# Editing a minibinder against Bacillales acylphosphatase

Target, acylphosphatase from Bacillales: MIHQHLVVHGKVQGVGFRAYTARQAANLNIRGWVRNHPEGTVEINAAGSAEAMEAFVRAVKKGPPGSRVDLVEITSLDVPLTDQTFTIRR

Starting minibinder: MKYSKEEALKLFNEELKNGPDAGSVETKQEIFKAAIKYGLYEEFAKALKKDEQFEIALDILEDLKEQ

In silico complex, binder last:
């Protein structure tokens, strides 16, 4: 079980990124959450198998139509993620 | 504002009929900015919530409201 925190930079707010991320997470059985930051980034906290997380990160780097992903900052975390599902936080 | 209230209503109804991939993201953004300005947010959000195929469009609307 891999737990990672992602900060997504680019044209990533106002383009459906949160819903796109949640759909990808559901398809890959990723748990956690996604939210918008006031600074214009998208913040993701996610946990899943190593293979699922690799696929999830690839999907985040691609983004939905209308987005432009310039950089994804990734931090691996040792603490367990307690979320049972993947949710959009507002 | 790119769209009047009446234009935003017309274009939104066309998007509902034609599906979530109709129109560009930029067009959706302008429709939804007008909706927020002219007091149509709740009506548009309610319509988009009726069908999960509009989950991305709904997220765009909610995101713009939060800004």
């Amino acid at each position: 079980m891999i737990h990672q925190h992602l900060v997504v930079h680019g044209k990533v707010q106002g383009v459906g990124f949160r819903a796109y991320t949640a759909r990808q997470a559901a398809n890959l059985n990723i748990r956690g959450w996604v939210r918008n930051h006031p600074e214009g980034t998208v913040e993701i906290n996610a946990a899943g198998s190593a293979e699922a997380m690799e696929a999830f990160v690839r999907a985040v780097k691609k983004g939905p139509p209308g987005s432009r992903v310039d950089l994804v900052e990734i931090t691996s975390l040792d603490v367990p993620l307690t979320d049972q599902t993947f949710t959009i936080r507002r | 504002m790119k769209y009047s209230k009446e234009e935003a209503l017309k274009l939104f109804n066309e998007e509902l009929k034609n599906g979530p991939d109709a129109g560009s993201v930029e067009t959706k953004q302008e429709i939804f900015k007008a909706a927020i300005k002219y007091g149509l947010y709740e009506e548009f959000a309610k319509a988009l919530k009726k069908d999960e195929q509009f989950e991305i469009a709904l997220d765009i609307l909610e995101d713009l409201k939060e800004q």

Nothing here is measured: structures are computed, and every verdict on binding comes from a predicted interface.

## D59T+E62Y

D59T+E62Y is predicted to destabilize the complex severely. In the parent, binder D59 lies against target G16, R18 and A19, hydrogen-bonds to the R18 and A19 backbone and forms a salt bridge with R18, while binder E62 pairs with target R90. The variant loses both charges and has no reliable placement.

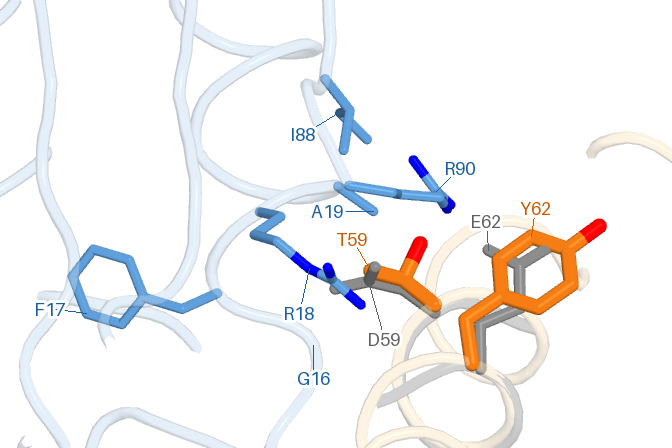
D59T+E62Y overlaid on the parent's pose, with old side chains gray, new ones orange and target residues, including R18 and R90, blue. Each close-up shows one of several predicted models, with close polar atoms joined by dashes; the discussion ignores those that don't recur across predictions.

## Q29S+D59Q

With Q29S+D59Q, the modelled interaction gets much weaker. No dependable pose emerges. Serine may be too short to keep binder Q29's hydrogen bond to the target G14 backbone, and glutamine at 59 is neutral and longer than aspartate.

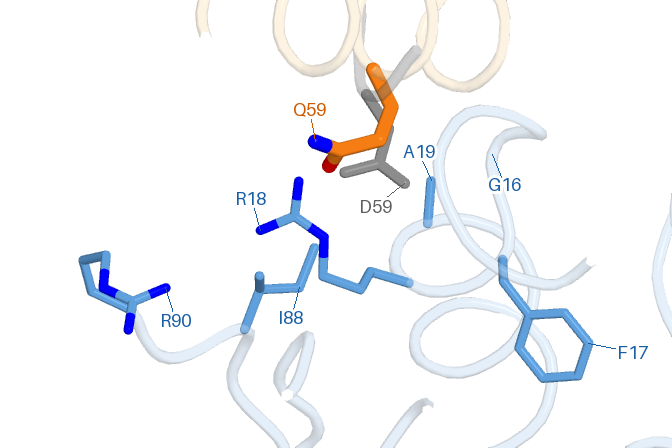
D59Q beside target G16, F17, R18 and A19.

## E66D

E66D is expected to hurt. Binder E66 forms salt bridges with target R18 and R90, whereas D66 only grazes R90. The charge is unchanged, so reach is probably what matters.

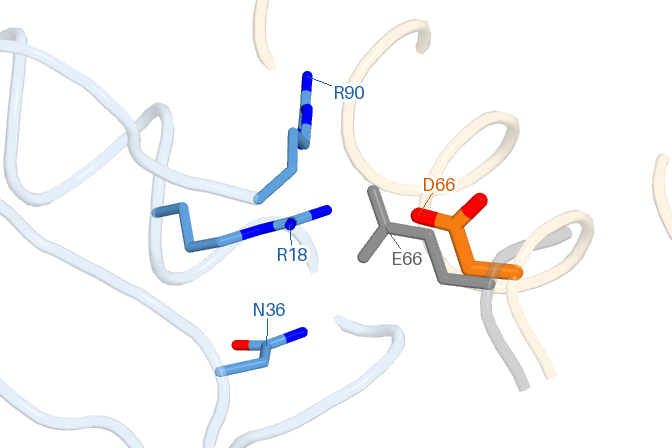
E66D with target R18, N36 and R90.

## D59S+I60L

The modelled interface deteriorates sharply with D59S+I60L. Binder I60 rests on target G14 and V15 in the parent, but the variant cannot be placed with confidence. Either the lost carboxylate or leucine's different branching could be responsible.

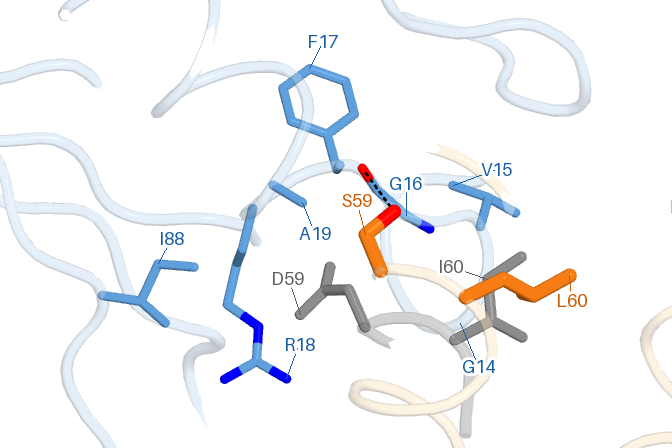
D59S+I60L along the target stretch from G14 to A19.

## D59N+E62R

The D59N+E62R variant is predicted to bind far more weakly. Its pose is unresolved. Asparagine keeps aspartate's shape without the charge that attracts target R18, and arginine at binder position 62 could repel target R90.

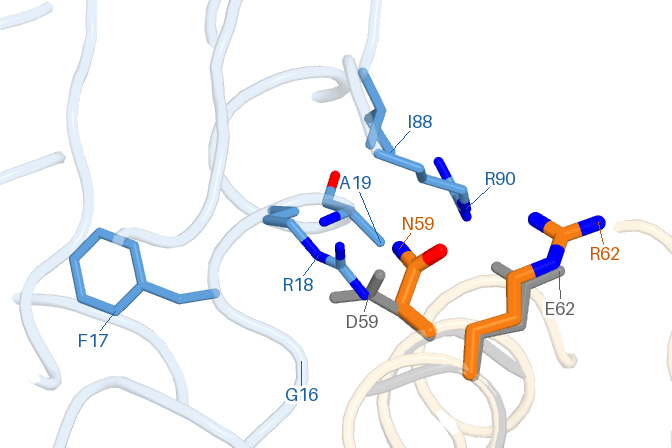
D59N+E62R overlaid on the parent's pose, near target R18 and R90.

## G23F

G23F is predicted to stabilize the complex, and this variant becomes the parent. Neither glycine nor phenylalanine at this binder loop position touches the target consistently, so the contacts do not explain the gain. Replacing glycine might stiffen the loop.

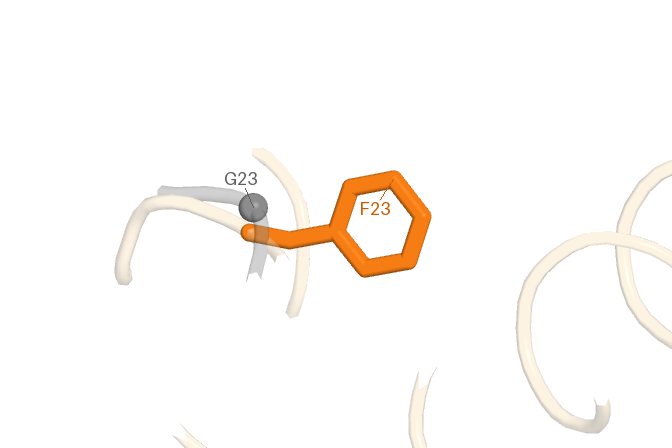
G23F, with no target residue close enough to draw.

## I56Y+D59L

I56Y+D59L makes the modelled interaction much weaker. The parent's I56 sits against target A19 and Y20, while the variant finds no trustworthy pose. Tyrosine may crowd that patch, and a leucine side chain can supply neither the hydrogen bonds nor the charge of binder D59.

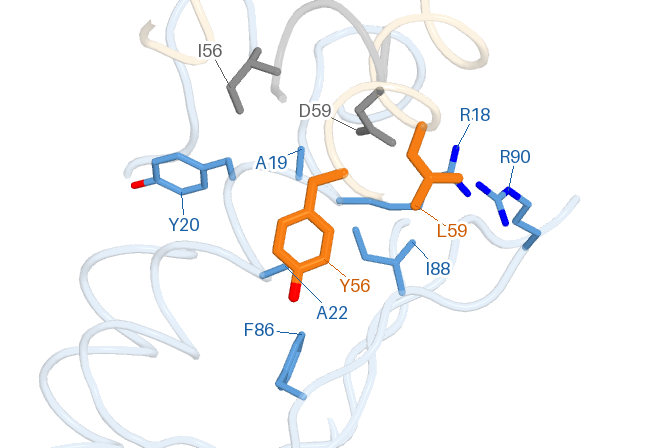
I56Y+D59L with target R18, A19 and Y20.

## I56G

I56G is expected to hurt badly. Removing the side chain that meets target A19 and Y20 is enough to leave the binder without a reliable placement. Lost hydrophobic packing is a likely cause, though glycine may also loosen the binder's fourth helix.

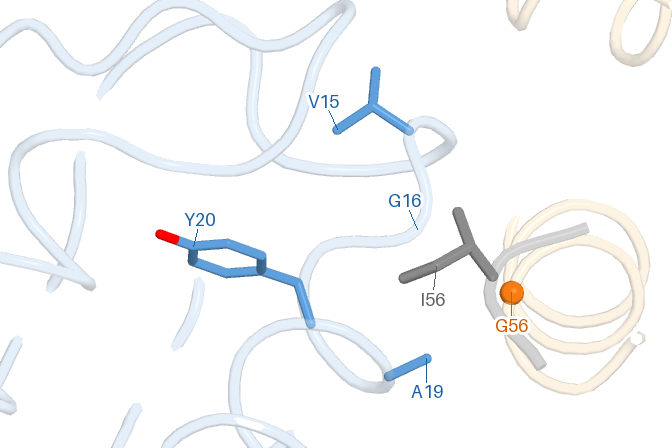
I56G opposite target V15, G16, A19 and Y20.

## E62V+D63Y

With E62V+D63Y, the modelled interface deteriorates. In the parent, binder E62 pairs with target R90, and binder D63 lies against target Q13 and G14, hydrogen-bonding to the G14 backbone and to N36. The variant docks differently, with V62 on target V15 and Y63 on target G16, A19, Y20 and R23. This new packing apparently does not make up for the polar contacts.

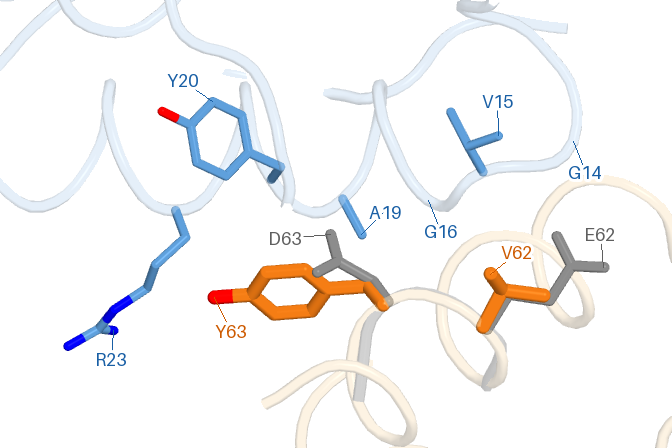
E62V+D63Y with the parent overlaid on the new pose, near target V15, Y20 and R23.

## E66V

E66V is predicted to destabilize the complex greatly. The salt bridges to target R18 and R90 vanish, and valine makes no lasting contact. Binder I56 also loses target Y20, and binder D63 loses target Q13. Together with E66D, this suggests that the position needs both charge and length.

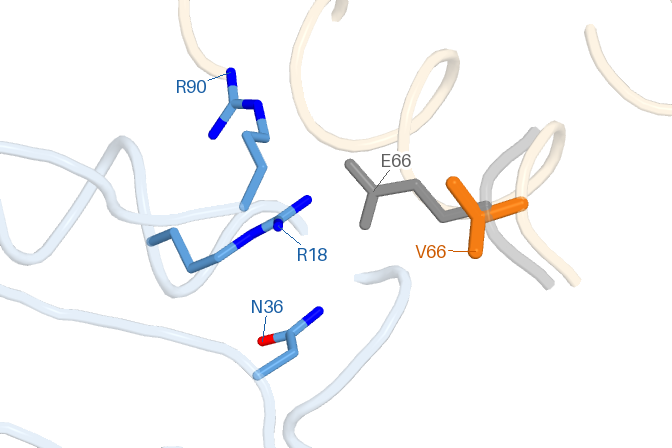
E66V near target R18, N36 and R90.

## E55K+I56T

The E55K+I56T variant is predicted to bind much more weakly. Binder E55 leans on target R23 and forms a salt bridge with it; K55, which that arginine would tend to repel, merely brushes target A19. Binder T56 trades packing against target A19 and Y20 for glancing contact with G16, A19 and R23. The salt bridge from binder E26 to target K11 also goes.

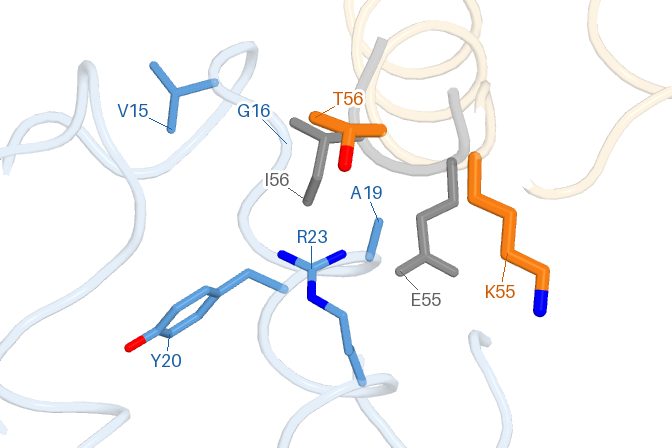
E55K+I56T facing target A19, Y20 and R23.

## E26H+E52P

The modelled interaction gets far weaker with E26H+E52P. Binder E26, in the second helix, pairs with target K11, and binder loop residue E52 grazes target R23. Neither replacement keeps a steady contact, and binder I56 loses target Y20. The lost charges or proline's backbone constraint could each contribute.

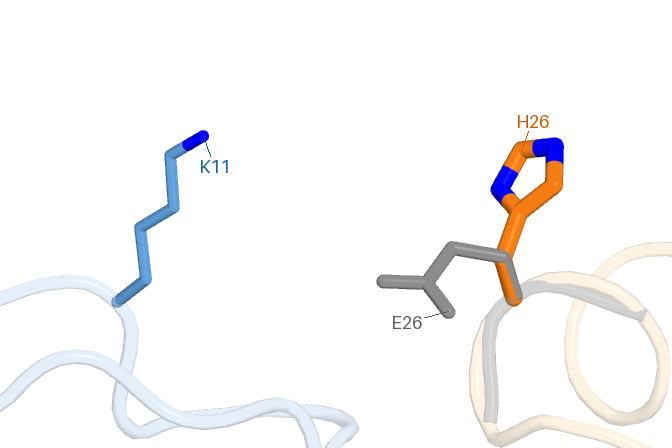
E26H beside target K11.

## E55D+E62Q

With E55D+E62Q, the modelled interface improves, and both edits pass into the parent. Binder D55 keeps the salt bridge to target R23 without packing against it, and binder Q62 meets target R90 through a hydrogen bond instead of a salt bridge. Both arginines stay engaged, but the contacts do not reveal which edit helps or why.

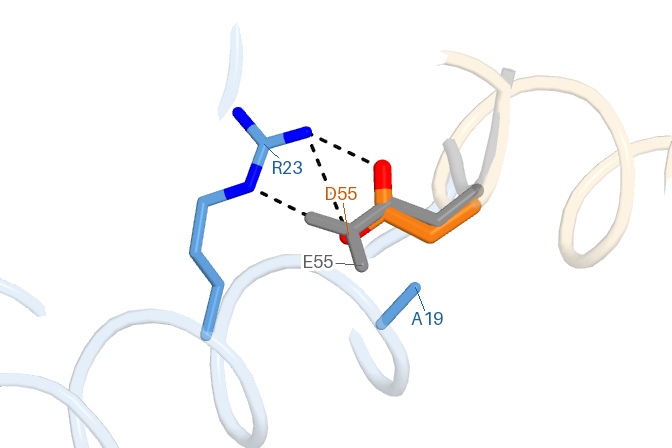
E55D with target A19 and R23.

## Q62E+D63S

The Q62E+D63S variant is predicted to bind more tightly and becomes the parent. Binder E62 regains its salt bridge to target R90. Binder S63 no longer packs against target G14 but keeps the hydrogen bonds to its backbone and to target N36, so a charge seems unnecessary here. Elsewhere, binder D55 settles against target A19, while binder E26 loses its salt bridge to target K11. Neither edit can take sole credit.

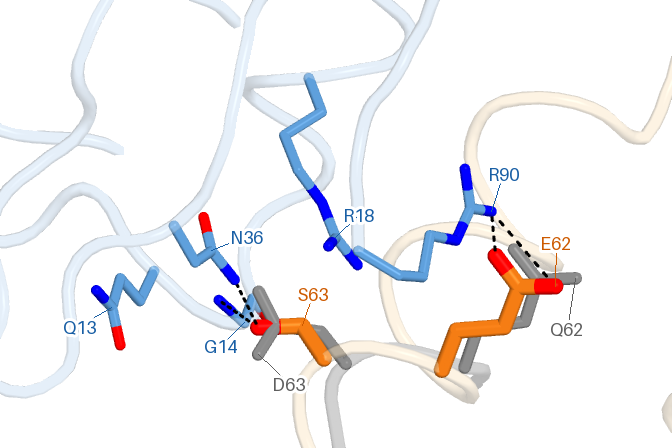
Q62E+D63S with target G14, N36 and R90.

## I60K+Q67A

I60K+Q67A is expected to hurt severely. The variant has no dependable pose. Binder Q67 only skims target Q13, whereas binder I60 covers target G14 and V15, so placing a charge on that nonpolar patch is the likelier cause.

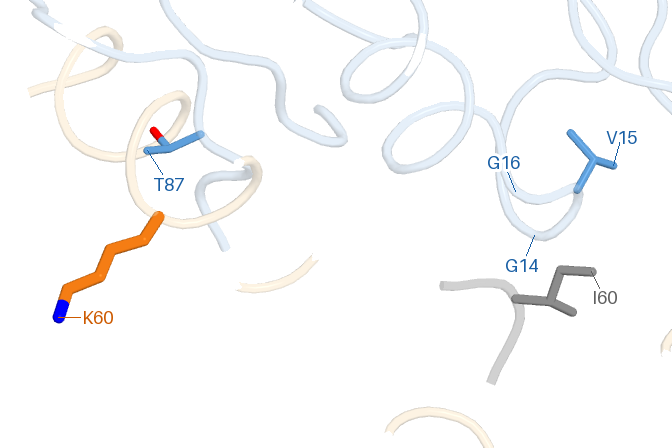
I60K overlaid on the parent's pose, near target G14, V15 and G16.

## E26Y+D59N

E26Y+D59N is predicted to destabilize the complex strongly. In this parent, binder E26 makes only marginal contact with target K11 and G66, while binder D59 hydrogen-bonds to the backbone of target F17, R18 and A19 and pairs with R18. As with every earlier replacement of D59, no reliable pose remains. This points to the carboxylate, although D59 is never edited alone.

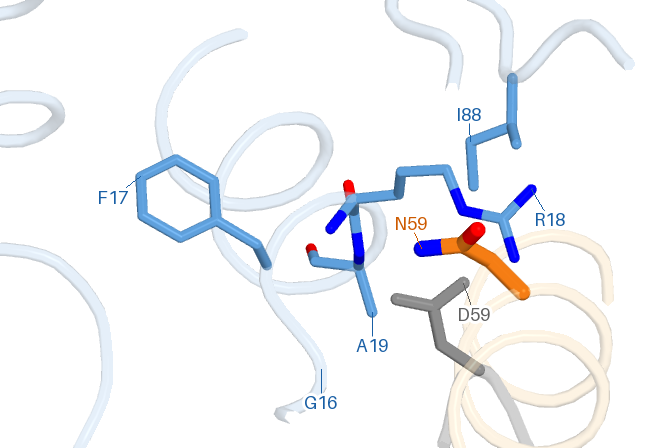
D59N beside target G16, F17, R18 and A19.

## S63R+E66L

The modelled interface deteriorates greatly with S63R+E66L. The binder's placement becomes uncertain. Arginine may be too bulky for the spot serine occupies by target G14 and N36, and leucine cannot keep binder E66's salt bridge to target R18.

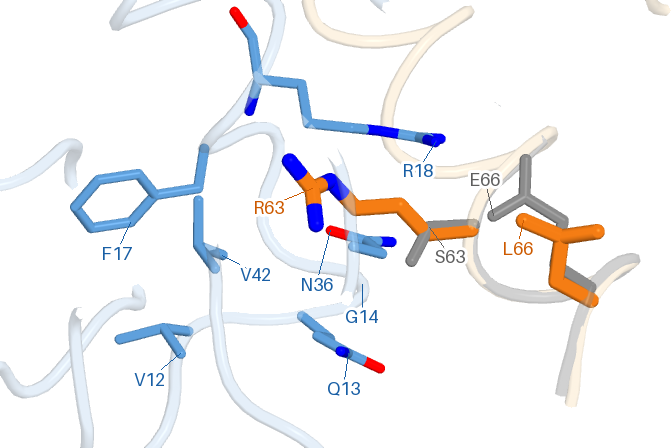
S63R+E66L overlaid on the parent's pose, near target G14, R18 and N36.

## I56F

The I56F variant is predicted to bind more weakly. Binder I56 nestles against target A19, Y20 and R23, but the phenyl ring lies on target V15, G16 and P64 instead, and binder D55 loses target A19. Shape appears to matter here as well as hydrophobicity.

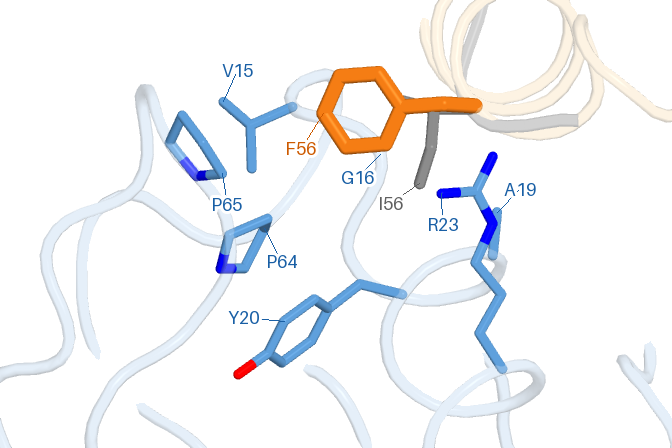
I56F among target V15, G16, A19, Y20 and P64.

## D55L+S63D

With D55L+S63D, the modelled interaction gets much weaker. The variant cannot be placed reliably. Leucine cannot keep binder D55's salt bridge to target R23, whereas aspartate at 63 hydrogen-bonds to target G14 and N36 in earlier parents, as serine does. The variant differs from the G23F parent only at position 55, which implicates the leucine.

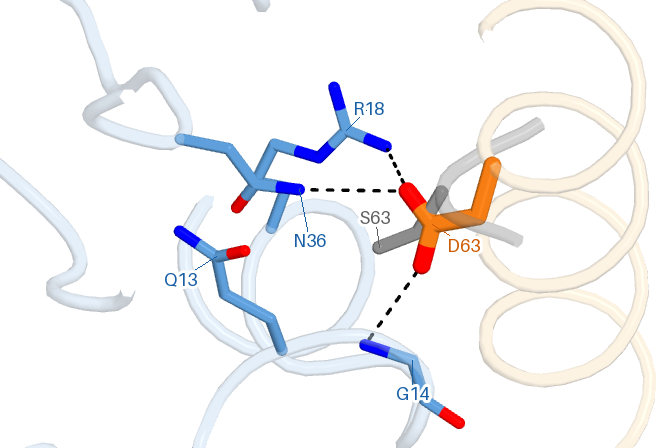
S63D with target Q13, G14, R18 and N36.

## G23F+E55D+D63S

The best design overall is the parent produced by Q62E+D63S. It carries G23F, E55D and D63S, with position 62 back at glutamate, and is predicted to bind far more tightly than the starting design.

Final sequence: MKYSKEEALKLFNEELKNGPDAFSVETKQEIFKAAIKYGLYEEFAKALKKDEQFDIALDILESLKEQ

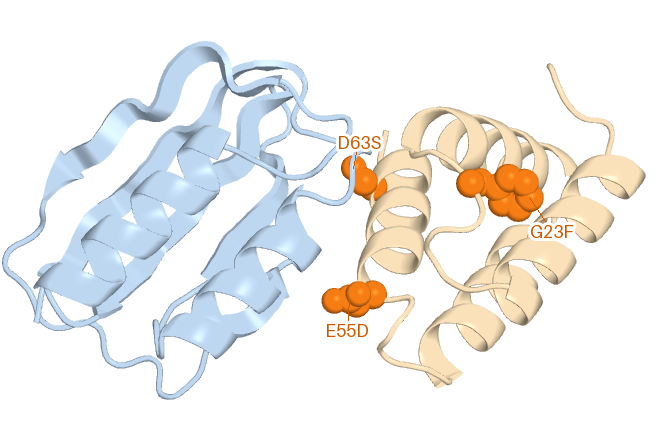
The whole final complex, with the target pale blue, the binder pale orange and the side chains from G23F, E55D and D63S as orange spheres.

## What this target wants from a binder

The predictions favor an acidic helix laid along the target segment from G14 to R23. Binder D59 appears central, its carboxylate meeting the backbone at the start of a target helix, where exposed amide groups suit a negative charge. Other binder acids engage target arginines: position 55 pairs with R23, E62 with R90 and E66 with R18. Position 66 favors glutamate's reach, while 62 tolerates glutamine alongside E55D.

Binder I56, on target A19, Y20 and R23, and binder I60, on target G14 and V15, supply aliphatic packing. At binder position 63, a small hydrogen-bonding side chain suits target G14 and N36. From the binder's second helix, V25 rests on target V15 and G66, and Q29 hydrogen-bonds to the target G14 backbone. Binder F23 is favored despite having no steady target contact.

The predictions argue against replacing D59, shortening or neutralizing E66, and putting glycine or an aromatic ring at 56. Mostly from paired edits, they also disfavor a nonacidic residue at 55, lysine at 60 and bulky side chains at 63.